# Mutating a nanobody against a phage DNA-binding domain protein

The target was a DNA-binding domain protein from unclassified Caudoviricetes.

Target sequence: MFFIIHGAIVYLIETKRDLEMNIGKSISVACAMRTKTRGELAECLGVNKQTVSNWSQGHTSPKPFQMELIAAFFGMKTSEFIALGEDE

Starting nanobody, numbered sequentially: QVQLVETGGGSVQAGDSLTLSCAASERIDGFALMGWYRQVPGKEREPVAALLSAEDSANYADSVEGRFTISRDNAKNTMYLRMSSLKPEDTAVYYCAALRISRSGRTSMYWGQGTQVTVSS

Predicted starting complex, target first:
């Protein structure tokens, strides 16, 4: 019981970190693919450059609605955008 | 150059409804994104609602979902934001925005001038 519960908590924490790093990679890859800067993305979304920098570094993650807008900025579906950071 | 003009802002009481309009100087069916943003002084501009062409969908910020409805009329080159059950927290300048992506992949973001919405308790 406790071992399974502890393992689930650690798994959830690690999964959240992986998602944040994957989205950060998606932003970096998409910027390179579309020849866009993080600053241009920040202006489009109406957020500070630091906010985009935090997303790119995997410190925080965009909200789901913001992910839709990021993908639209890069001219792709949200699923396509997310996939950029999943494969290495 | 695309021009976007917002109308319909004003002062209302909590619980009231308002509809904002955004008229575009050209056809709106070619934009990757058309949407509404809002800004409170001293805070970042935040997205409120968007029509996303690639998804063929309307999407909303959590704070307005169920209360706001985005729509468009392509024949009139106009986008709308129907706001119901307004709260004092909805007080902001509302901007319409459009994102065009050229065939070469160049992105251009167009903004309206903004229209004030004030909701009194």
């Amino acid at each position: 019981m406790f071992f399974i519960i502890h393992g689930a908590i650690v798994y959830l924490i690690e999964t959240k970190r992986d998602l944040e790093m994957n989205i950060g990679k998606s932003i970096s890859v998409a910027c390179a693919m579309r020849t866009k800067t993080r600053g241009e993305l920040a202006e489009c979304l109406g957020v500070n450059k630091q906010t985009v920098s935090n997303w790119s570094q995997g410190h925080t993650s965009p909200k789901p609605f913001q992910m839709e807008l990021i993908a639209a900025f890069f001219g792709m579906k949200t699923s396509e955008f997310i996939a950029l950071g999943e494969d290495e | 150059q695309v021009q976007l003009v917002e109308t319909g802002g004003g002062s209302v009481q909590a619980g009231d409804s308002l509809t904002l309009s955004c008229a575009a100087s050209e056809r709106i069916d070619g934009f990757a994104l058309m949407g509404w943003y809002r800004q409170v002084p001293g805070k970042e501009r935040e997205p409120v609602a968007a029509l996303l062409s690639a998804e063929d969908s309307a999407n909303y910020a959590d704070s307005v979902e169920g209360r706001f409805t985005i729509s468009r009329d392509n024949a009139k080159n106009t986008m709308y934001l129907r706001m119901s059950s307004l709260k004092p927290e909805d007080t902001a300048v509302y901007y319409c925005a459009a994102l065009r992506i050229s065939r070469s992949g160049r992105t251009s973001m167009y903004w309206g001038q903004g229209t004030q919405v004030t909701v009194s308790s």

All structures, and all verdicts on whether binding rose or fell, were computed rather than measured.

## Design 1

Binder leucine 33 (CDR1), which lay against target Leu69 and Ala72, was mutated to arginine, and threonine 107 (CDR3), against target Phe73, to proline. Introducing these mutations decreased predicted affinity, so the starting nanobody remained the reference. No reliable pose emerged. A charge on a nonpolar patch or a stiffened loop may have been responsible.

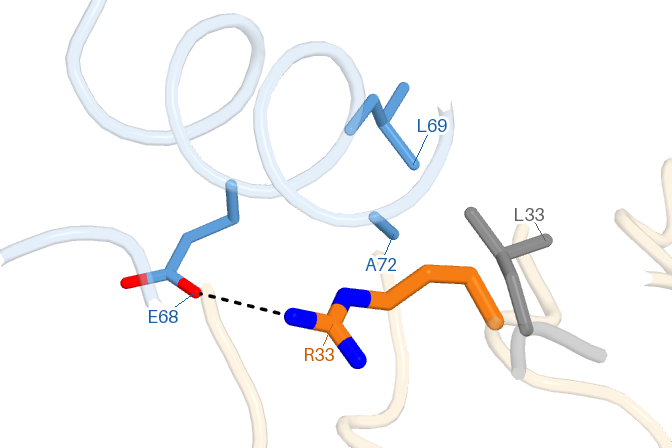
Leucine 33 to arginine near target Glu68, Leu69 and Ala72, with the old side chain gray, the new orange and the target blue. Here and below, any dashes link polar atoms that lie close in one sampled model; the text goes by what most predictions agree on, which may be fewer bonds.

## Design 2

The mutations were alanine 54 to methionine and glutamate 55 to tyrosine in CDR2, with leucine 99 to lysine and arginine 106 to lysine in CDR3. Glu55 had hydrogen-bonded to target Thr78, Leu99 had contacted target Ala72 and Phe73, and the others had grazed target lysines. The predicted effect was weaker binding. The pose was uncertain, but losing the hydrogen bonds or burying lysine could have hurt.

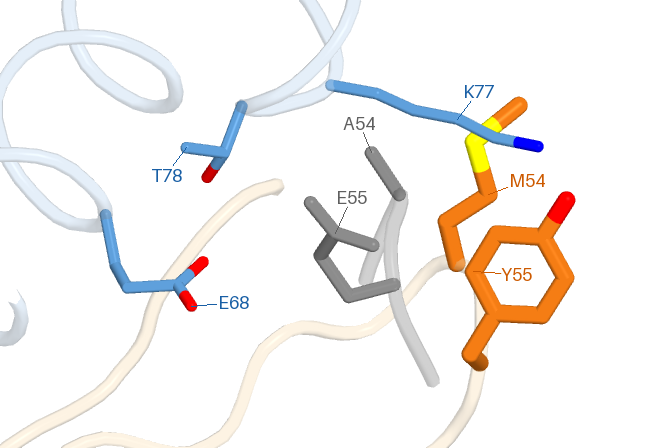
Glutamate 55 to tyrosine and alanine 54 to methionine, overlaid on the earlier pose near target Glu68, Lys77 and Thr78.

## Design 3

This design combined leucine 33 to phenylalanine, glutamate 55 to aspartate, isoleucine 101 to threonine and glycine 105 to proline. The first two had contacted the target as described, while the CDR3 pair had only skimmed it. These mutations were expected to weaken binding. The model could not place the binder confidently; aspartate may have been too short to reach target Thr78.

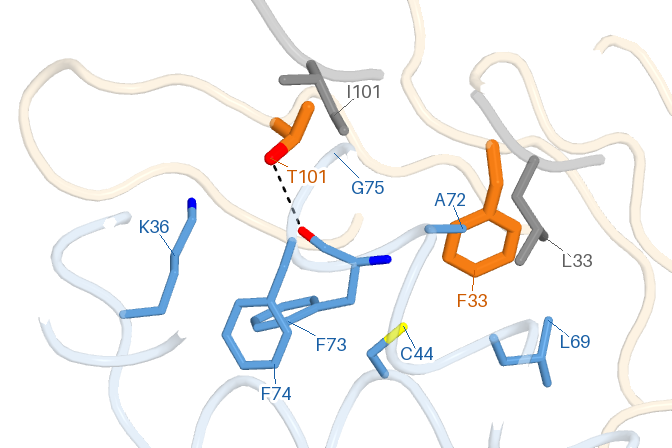
Leucine 33 to phenylalanine and isoleucine 101 to threonine near target Leu69, Ala72 and Phe73.

## Design 4

Asparagine 59 (CDR2), resting on target Phe65 and Glu68, went to serine, and arginine 100 (CDR3), without steady contact, to glutamate. Introducing the pair greatly increased predicted affinity, making this the reference. Ser59 kept Phe65 and hydrogen-bonded to Glu68, while Glu100 made no steady contact and binder Leu99 lost target Ala72. Serine's compact hydroxyl may have fitted better, though the charge reversal could also have helped.

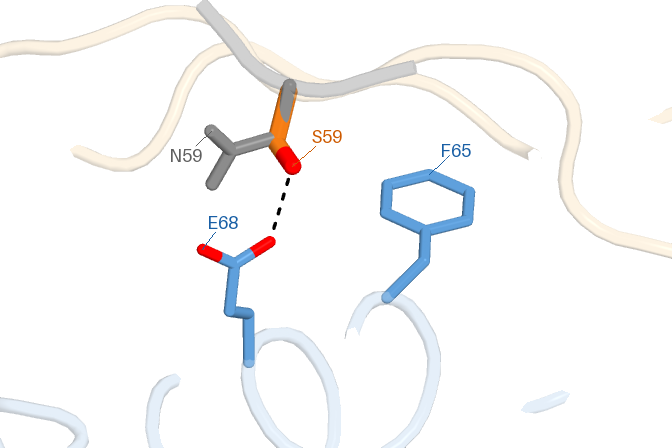
Asparagine 59 to serine beside target Phe65 and Glu68.

## Design 5

In CDR3, leucine 99, touching target Phe73, went to valine, and methionine 109, touching target Cys44, to lysine. The computed effect was much weaker binding. Lys109 added a hydrogen bond to Cys44's backbone, but Val99 lost Phe73, and binder Thr107 lost its hydrogen bond to target Lys36. Valine was probably too short to cover the aromatic ring.

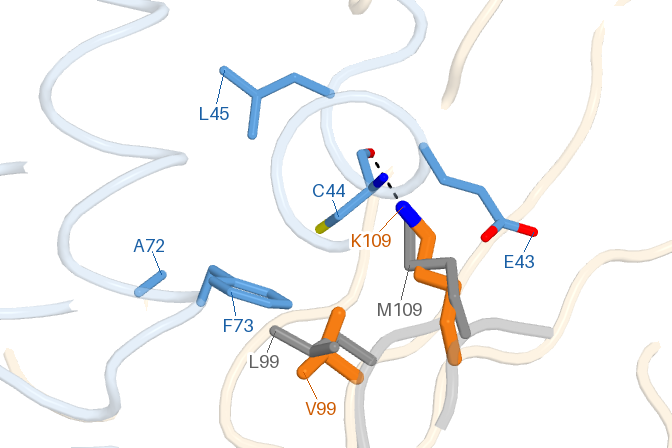
Methionine 109 to lysine and leucine 99 to valine near target Cys44 and Phe73.

## Design 6

Glutamate 55 to aspartate was paired with threonine 107 to glutamate. Glu55 had engaged target Lys77 and Thr78, and Thr107 target Lys36 and Phe73. The pair was expected to make binding much weaker. No dependable pose was found, perhaps because two hydrogen-bonding sites were disturbed at once.

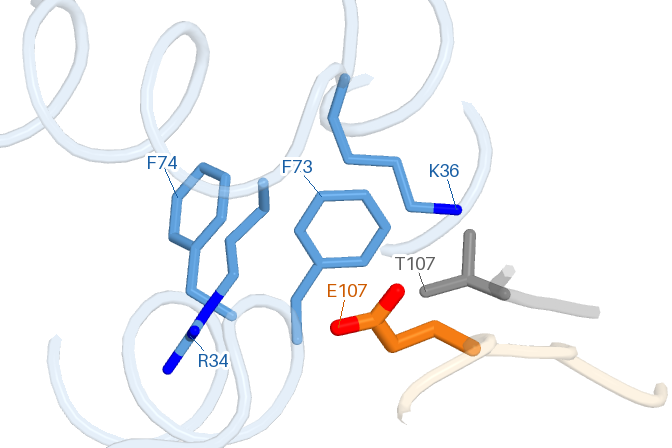
Threonine 107 to glutamate near target Lys36 and Phe73.

## Design 7

Leucine 33, on target Leu69 and Ala72, went to valine, and serine 59, bonded to target Glu68, to histidine. Introducing them sharply decreased predicted affinity. Val33 no longer reached Ala72, and His59 touched Glu68 without hydrogen bonding. Either loss could have loosened the grip on this target helix.

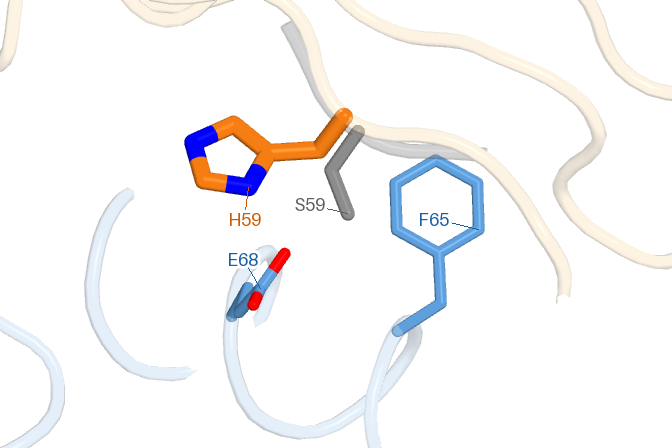
Serine 59 to histidine beside target Phe65 and Glu68.

## Design 8

The mutations were alanine 58 to serine, serine 59 to asparagine, serine 102 to threonine and arginine 106 to glycine. Only Ser59 had made firm contacts, with target Phe65 and Glu68. The predicted effect was much weaker binding. Asn59 retained the Glu68 hydrogen bond and binder Arg45 gained contact with target Gly46, so the contacts did not explain the drop.

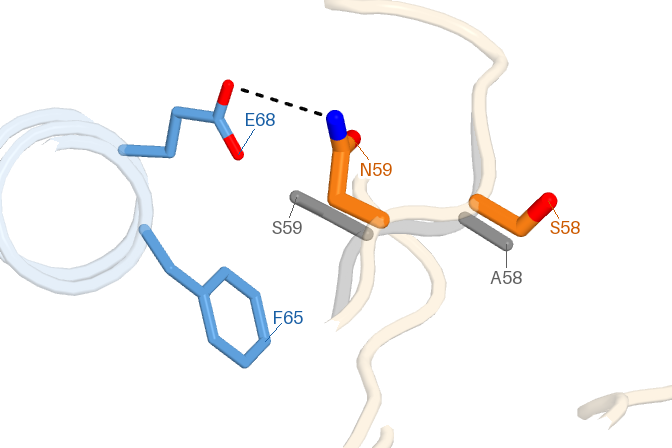
Serine 59 to asparagine and alanine 58 to serine near target Phe65 and Glu68.

## Design 9

Alanine 32 (CDR1) went to aspartate, leucine 99 to isoleucine, isoleucine 101 to glycine and glycine 105 to serine. Leu99 had contacted target Phe73, Gly105's backbone had bonded to target Lys36, and the others had brushed target Ala72. These mutations were expected to strengthen binding, and this became the reference. Ile99 spanned target Cys44 and Phe73, Asp32 met target Gly75, and binder Met109 reached target Glu43. Broader packing apparently outweighed the loss of hydrogen bonds to target Lys36 and Asn48.

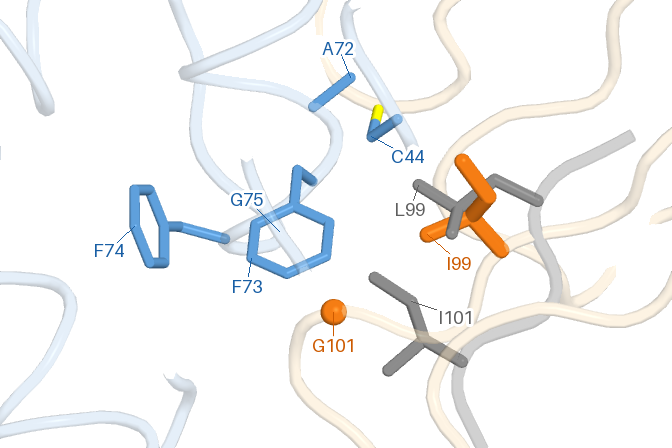
Leucine 99 to isoleucine and isoleucine 101 to glycine near target Cys44, Phe73 and Gly75.

## Design 10

This design combined serine 53 to lysine, alanine 54 to leucine, alanine 58 to serine and arginine 103 to serine. Only Ala54 had held steady contacts, with target Met76 and Lys77. Introducing these increased predicted affinity, giving a new reference. Leu54 lay against Met76, and Ser103 grazed target Lys36. Leucine plausibly suited the nonpolar methionine, and removing arginine may have eased repulsion, but neither was tested alone.

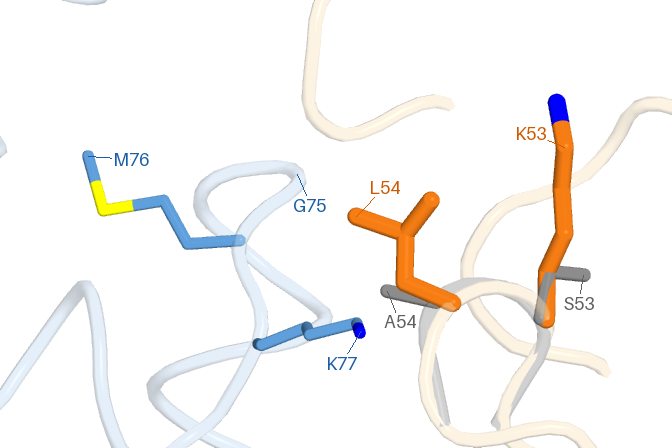
Alanine 54 to leucine and serine 53 to lysine near target Met76 and Lys77.

## Design 11

Aspartate 32 went to serine, serine 59 to methionine, glycine 101 to serine and arginine 106 to glycine. Asp32 had touched target Gly75 and Ser59 had bonded to target Glu68; the others had made little or no contact. The modelled effect was much weaker binding. Both new serines hydrogen-bonded to the target backbone, but the Glu68 bond vanished and binder Glu55 sat close to that like charge. Those costs may have dominated.

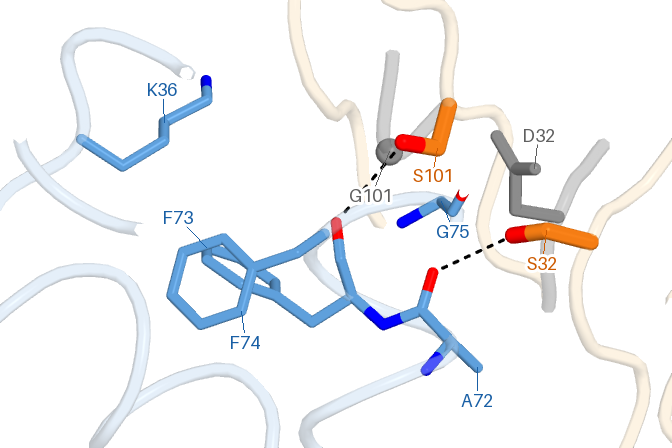
Glycine 101 to serine and aspartate 32 to serine near target Ala72, Phe73 and Gly75.

## Design 12

The mutations were aspartate 32 to tyrosine, leucine 52 (CDR2) to isoleucine, serine 108 (CDR3) to glutamate and methionine 109 to tyrosine. These had respectively contacted target Gly75, Glu68, Lys36, and the helix bearing Glu40, Glu43 and Cys44. Together the changes were expected to make binding much weaker. Tyr109 hydrogen-bonded to Glu43 but lost Glu40, and Glu108 lost Lys36. The pose shifted, possibly from added bulk, and binder framework residues Tyr37 and Pro47 left target Cys44 and Leu45.

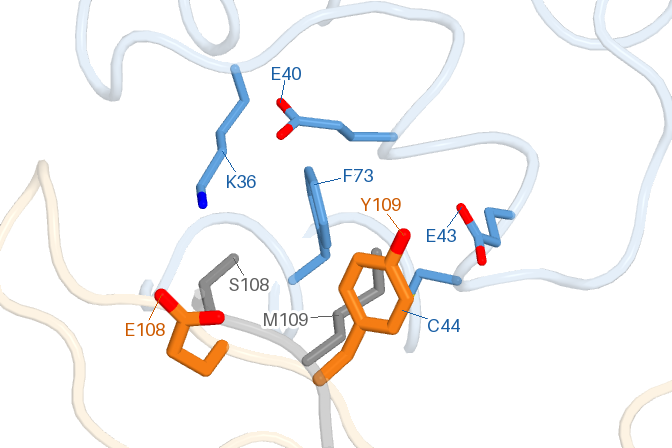
Methionine 109 to tyrosine and serine 108 to glutamate near target Lys36, Glu43 and Cys44.

## Design 13

Leucine 33 went to phenylalanine, leucine 52 to histidine, serine 103 to glutamate and serine 108 to tyrosine. The leucines had lain along the target's Glu68–Ala72 helix, Ser103 had grazed target Lys36, and Ser108 had hydrogen-bonded to it. Introducing these markedly decreased predicted affinity. Phe33 kept its partners and His52 bonded to target Thr78, but the binder moved and Tyr108 lost Lys36. The larger side chains probably unsettled the fit.

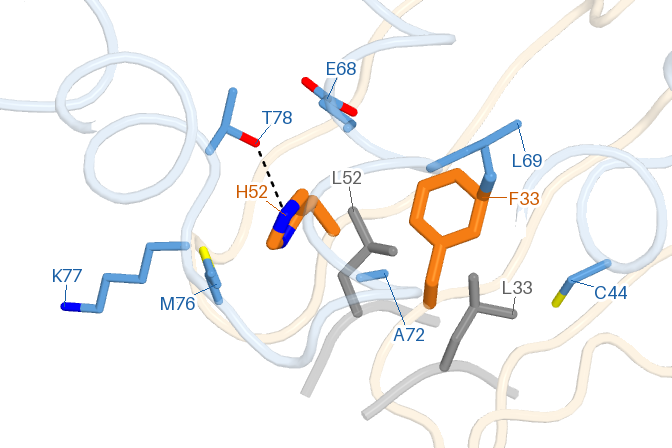
Leucine 52 to histidine and leucine 33 to phenylalanine near target Glu68, Leu69 and Thr78.

## Design 14

Glutamate 55 to aspartate came with glycine 101 to leucine, serine 102 to valine and arginine 106 to glutamate. Of these, only Glu55 had gripped the target, at Lys77 and Thr78. The predicted effect was much weaker binding. As with every Asp55 design, the pose was unresolved, suggesting that glutamate's length mattered.

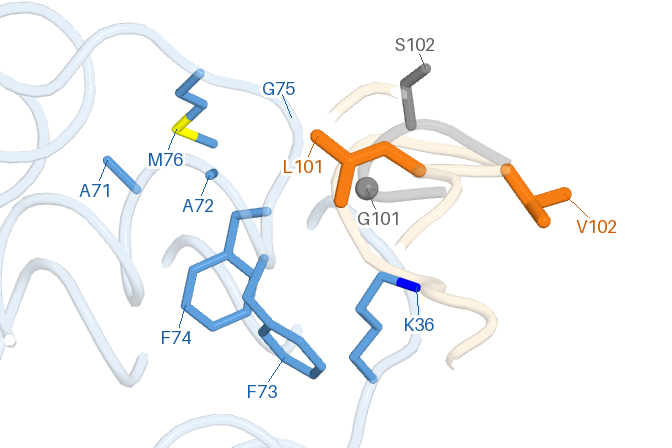
Glycine 101 to leucine and serine 102 to valine, overlaid on the earlier pose near target Phe73, Phe74 and Gly75.

## Design 15

Leucine 54, on target Met76, went to arginine; serine 59, bonded to target Glu68, to asparagine; isoleucine 99, on target Cys44 and Phe73, to leucine; and the lightly touching glycine 101 to isoleucine. These mutations were expected to weaken binding greatly. Arg54 bonded to target Gly75's backbone, but Leu99 and binder Tyr37 both lost Cys44. Undoing three mutations from earlier gains probably contributed.

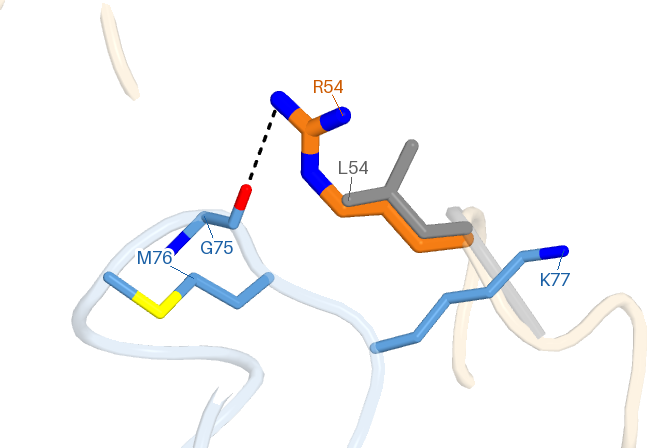
Leucine 54 to arginine near target Gly75, Met76 and Lys77.

## Design 16

In CDR3, glutamate 100 went to glycine, glycine 101 to phenylalanine, serine 102 to asparagine and serine 108 to histidine. Glu100's backbone and Ser108 had hydrogen-bonded to target Lys36; the others had only brushed the target. Introducing them decreased predicted affinity. Phe101 settled against target Arg34 and Phe74, which seemingly failed to repay the loss of both Lys36 bonds.

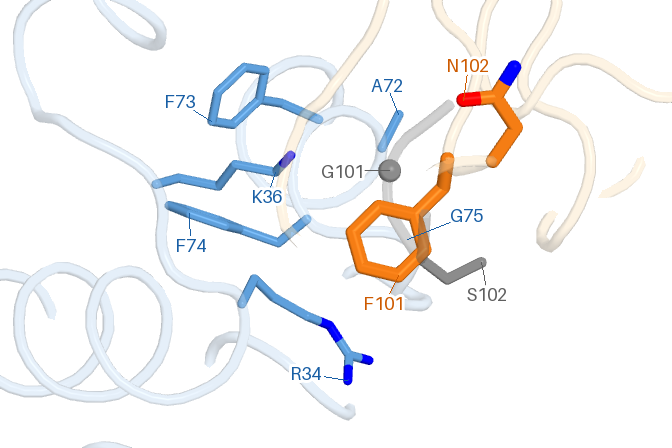
Glycine 101 to phenylalanine and serine 102 to asparagine near target Arg34, Lys36 and Phe74.

## Design 17

The mutations were leucine 52 to asparagine, leucine 54 to threonine, glycine 101 to leucine and methionine 109 to histidine. The leucines had contacted target Glu68 and Met76, Met109 had lain along the target's Cys44 helix, and Gly101 had made glancing contacts. The computed effect was much weaker binding. No trustworthy pose resulted, perhaps because three nonpolar contact residues turned polar.

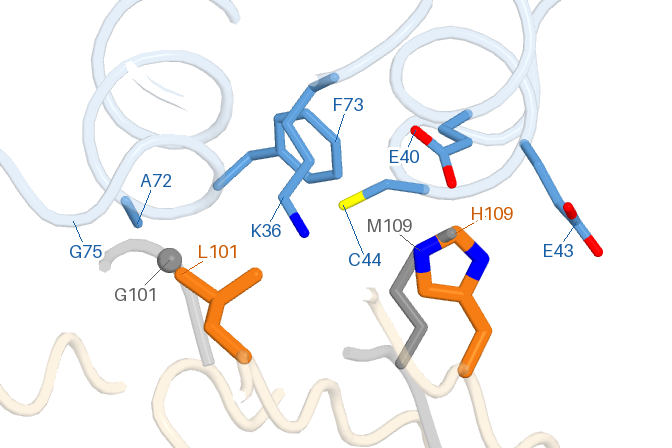
Methionine 109 to histidine and glycine 101 to leucine near target Glu43, Cys44 and Phe73.

## What the predictions favored

Design 10, carrying the mutations from designs 4, 9 and 10, was best overall. It had a confidently modelled interface and far stronger predicted binding than the start.

Its sequence: QVQLVETGGGSVQAGDSLTLSCAASERIDGFDLMGWYRQVPGKEREPVAALLKLEDSSSYADSVEGRFTISRDNAKNTMYLRMSSLKPEDTAVYYCAAIEGSSSSRTSMYWGQGTQVTVSS

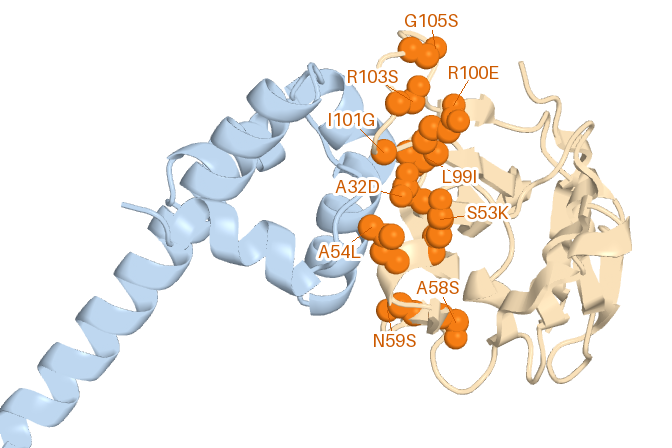
The final complex, with the target pale blue, the binder pale orange and the mutated side chains as orange spheres.

Because mutations always came in groups, each preference remained an inference. The predictions favored medium-sized nonpolar binder side chains: Leu33 on target Leu69 and Ala72, Ile99 on Cys44 and Phe73, Met109 along Glu40, Glu43 and Cys44, Leu52 on Glu68, and Leu54 on Met76. In the binder framework, Tyr37 and Pro47 covered target Cys44, Leu45, Phe65 and Leu69, while Arg45 formed a salt bridge with target Glu43.

The favored polar binder residues were a long Glu55 reaching target Thr78, a small Ser59 bonding to target Glu68, and Ser108 and the Glu100 backbone holding target Lys36. The predictions argued against shortening Glu55, enlarging Ser59, Gly101 or Ser108, shrinking or charging the nonpolar contacts, and trading established packing for a new hydrogen bond.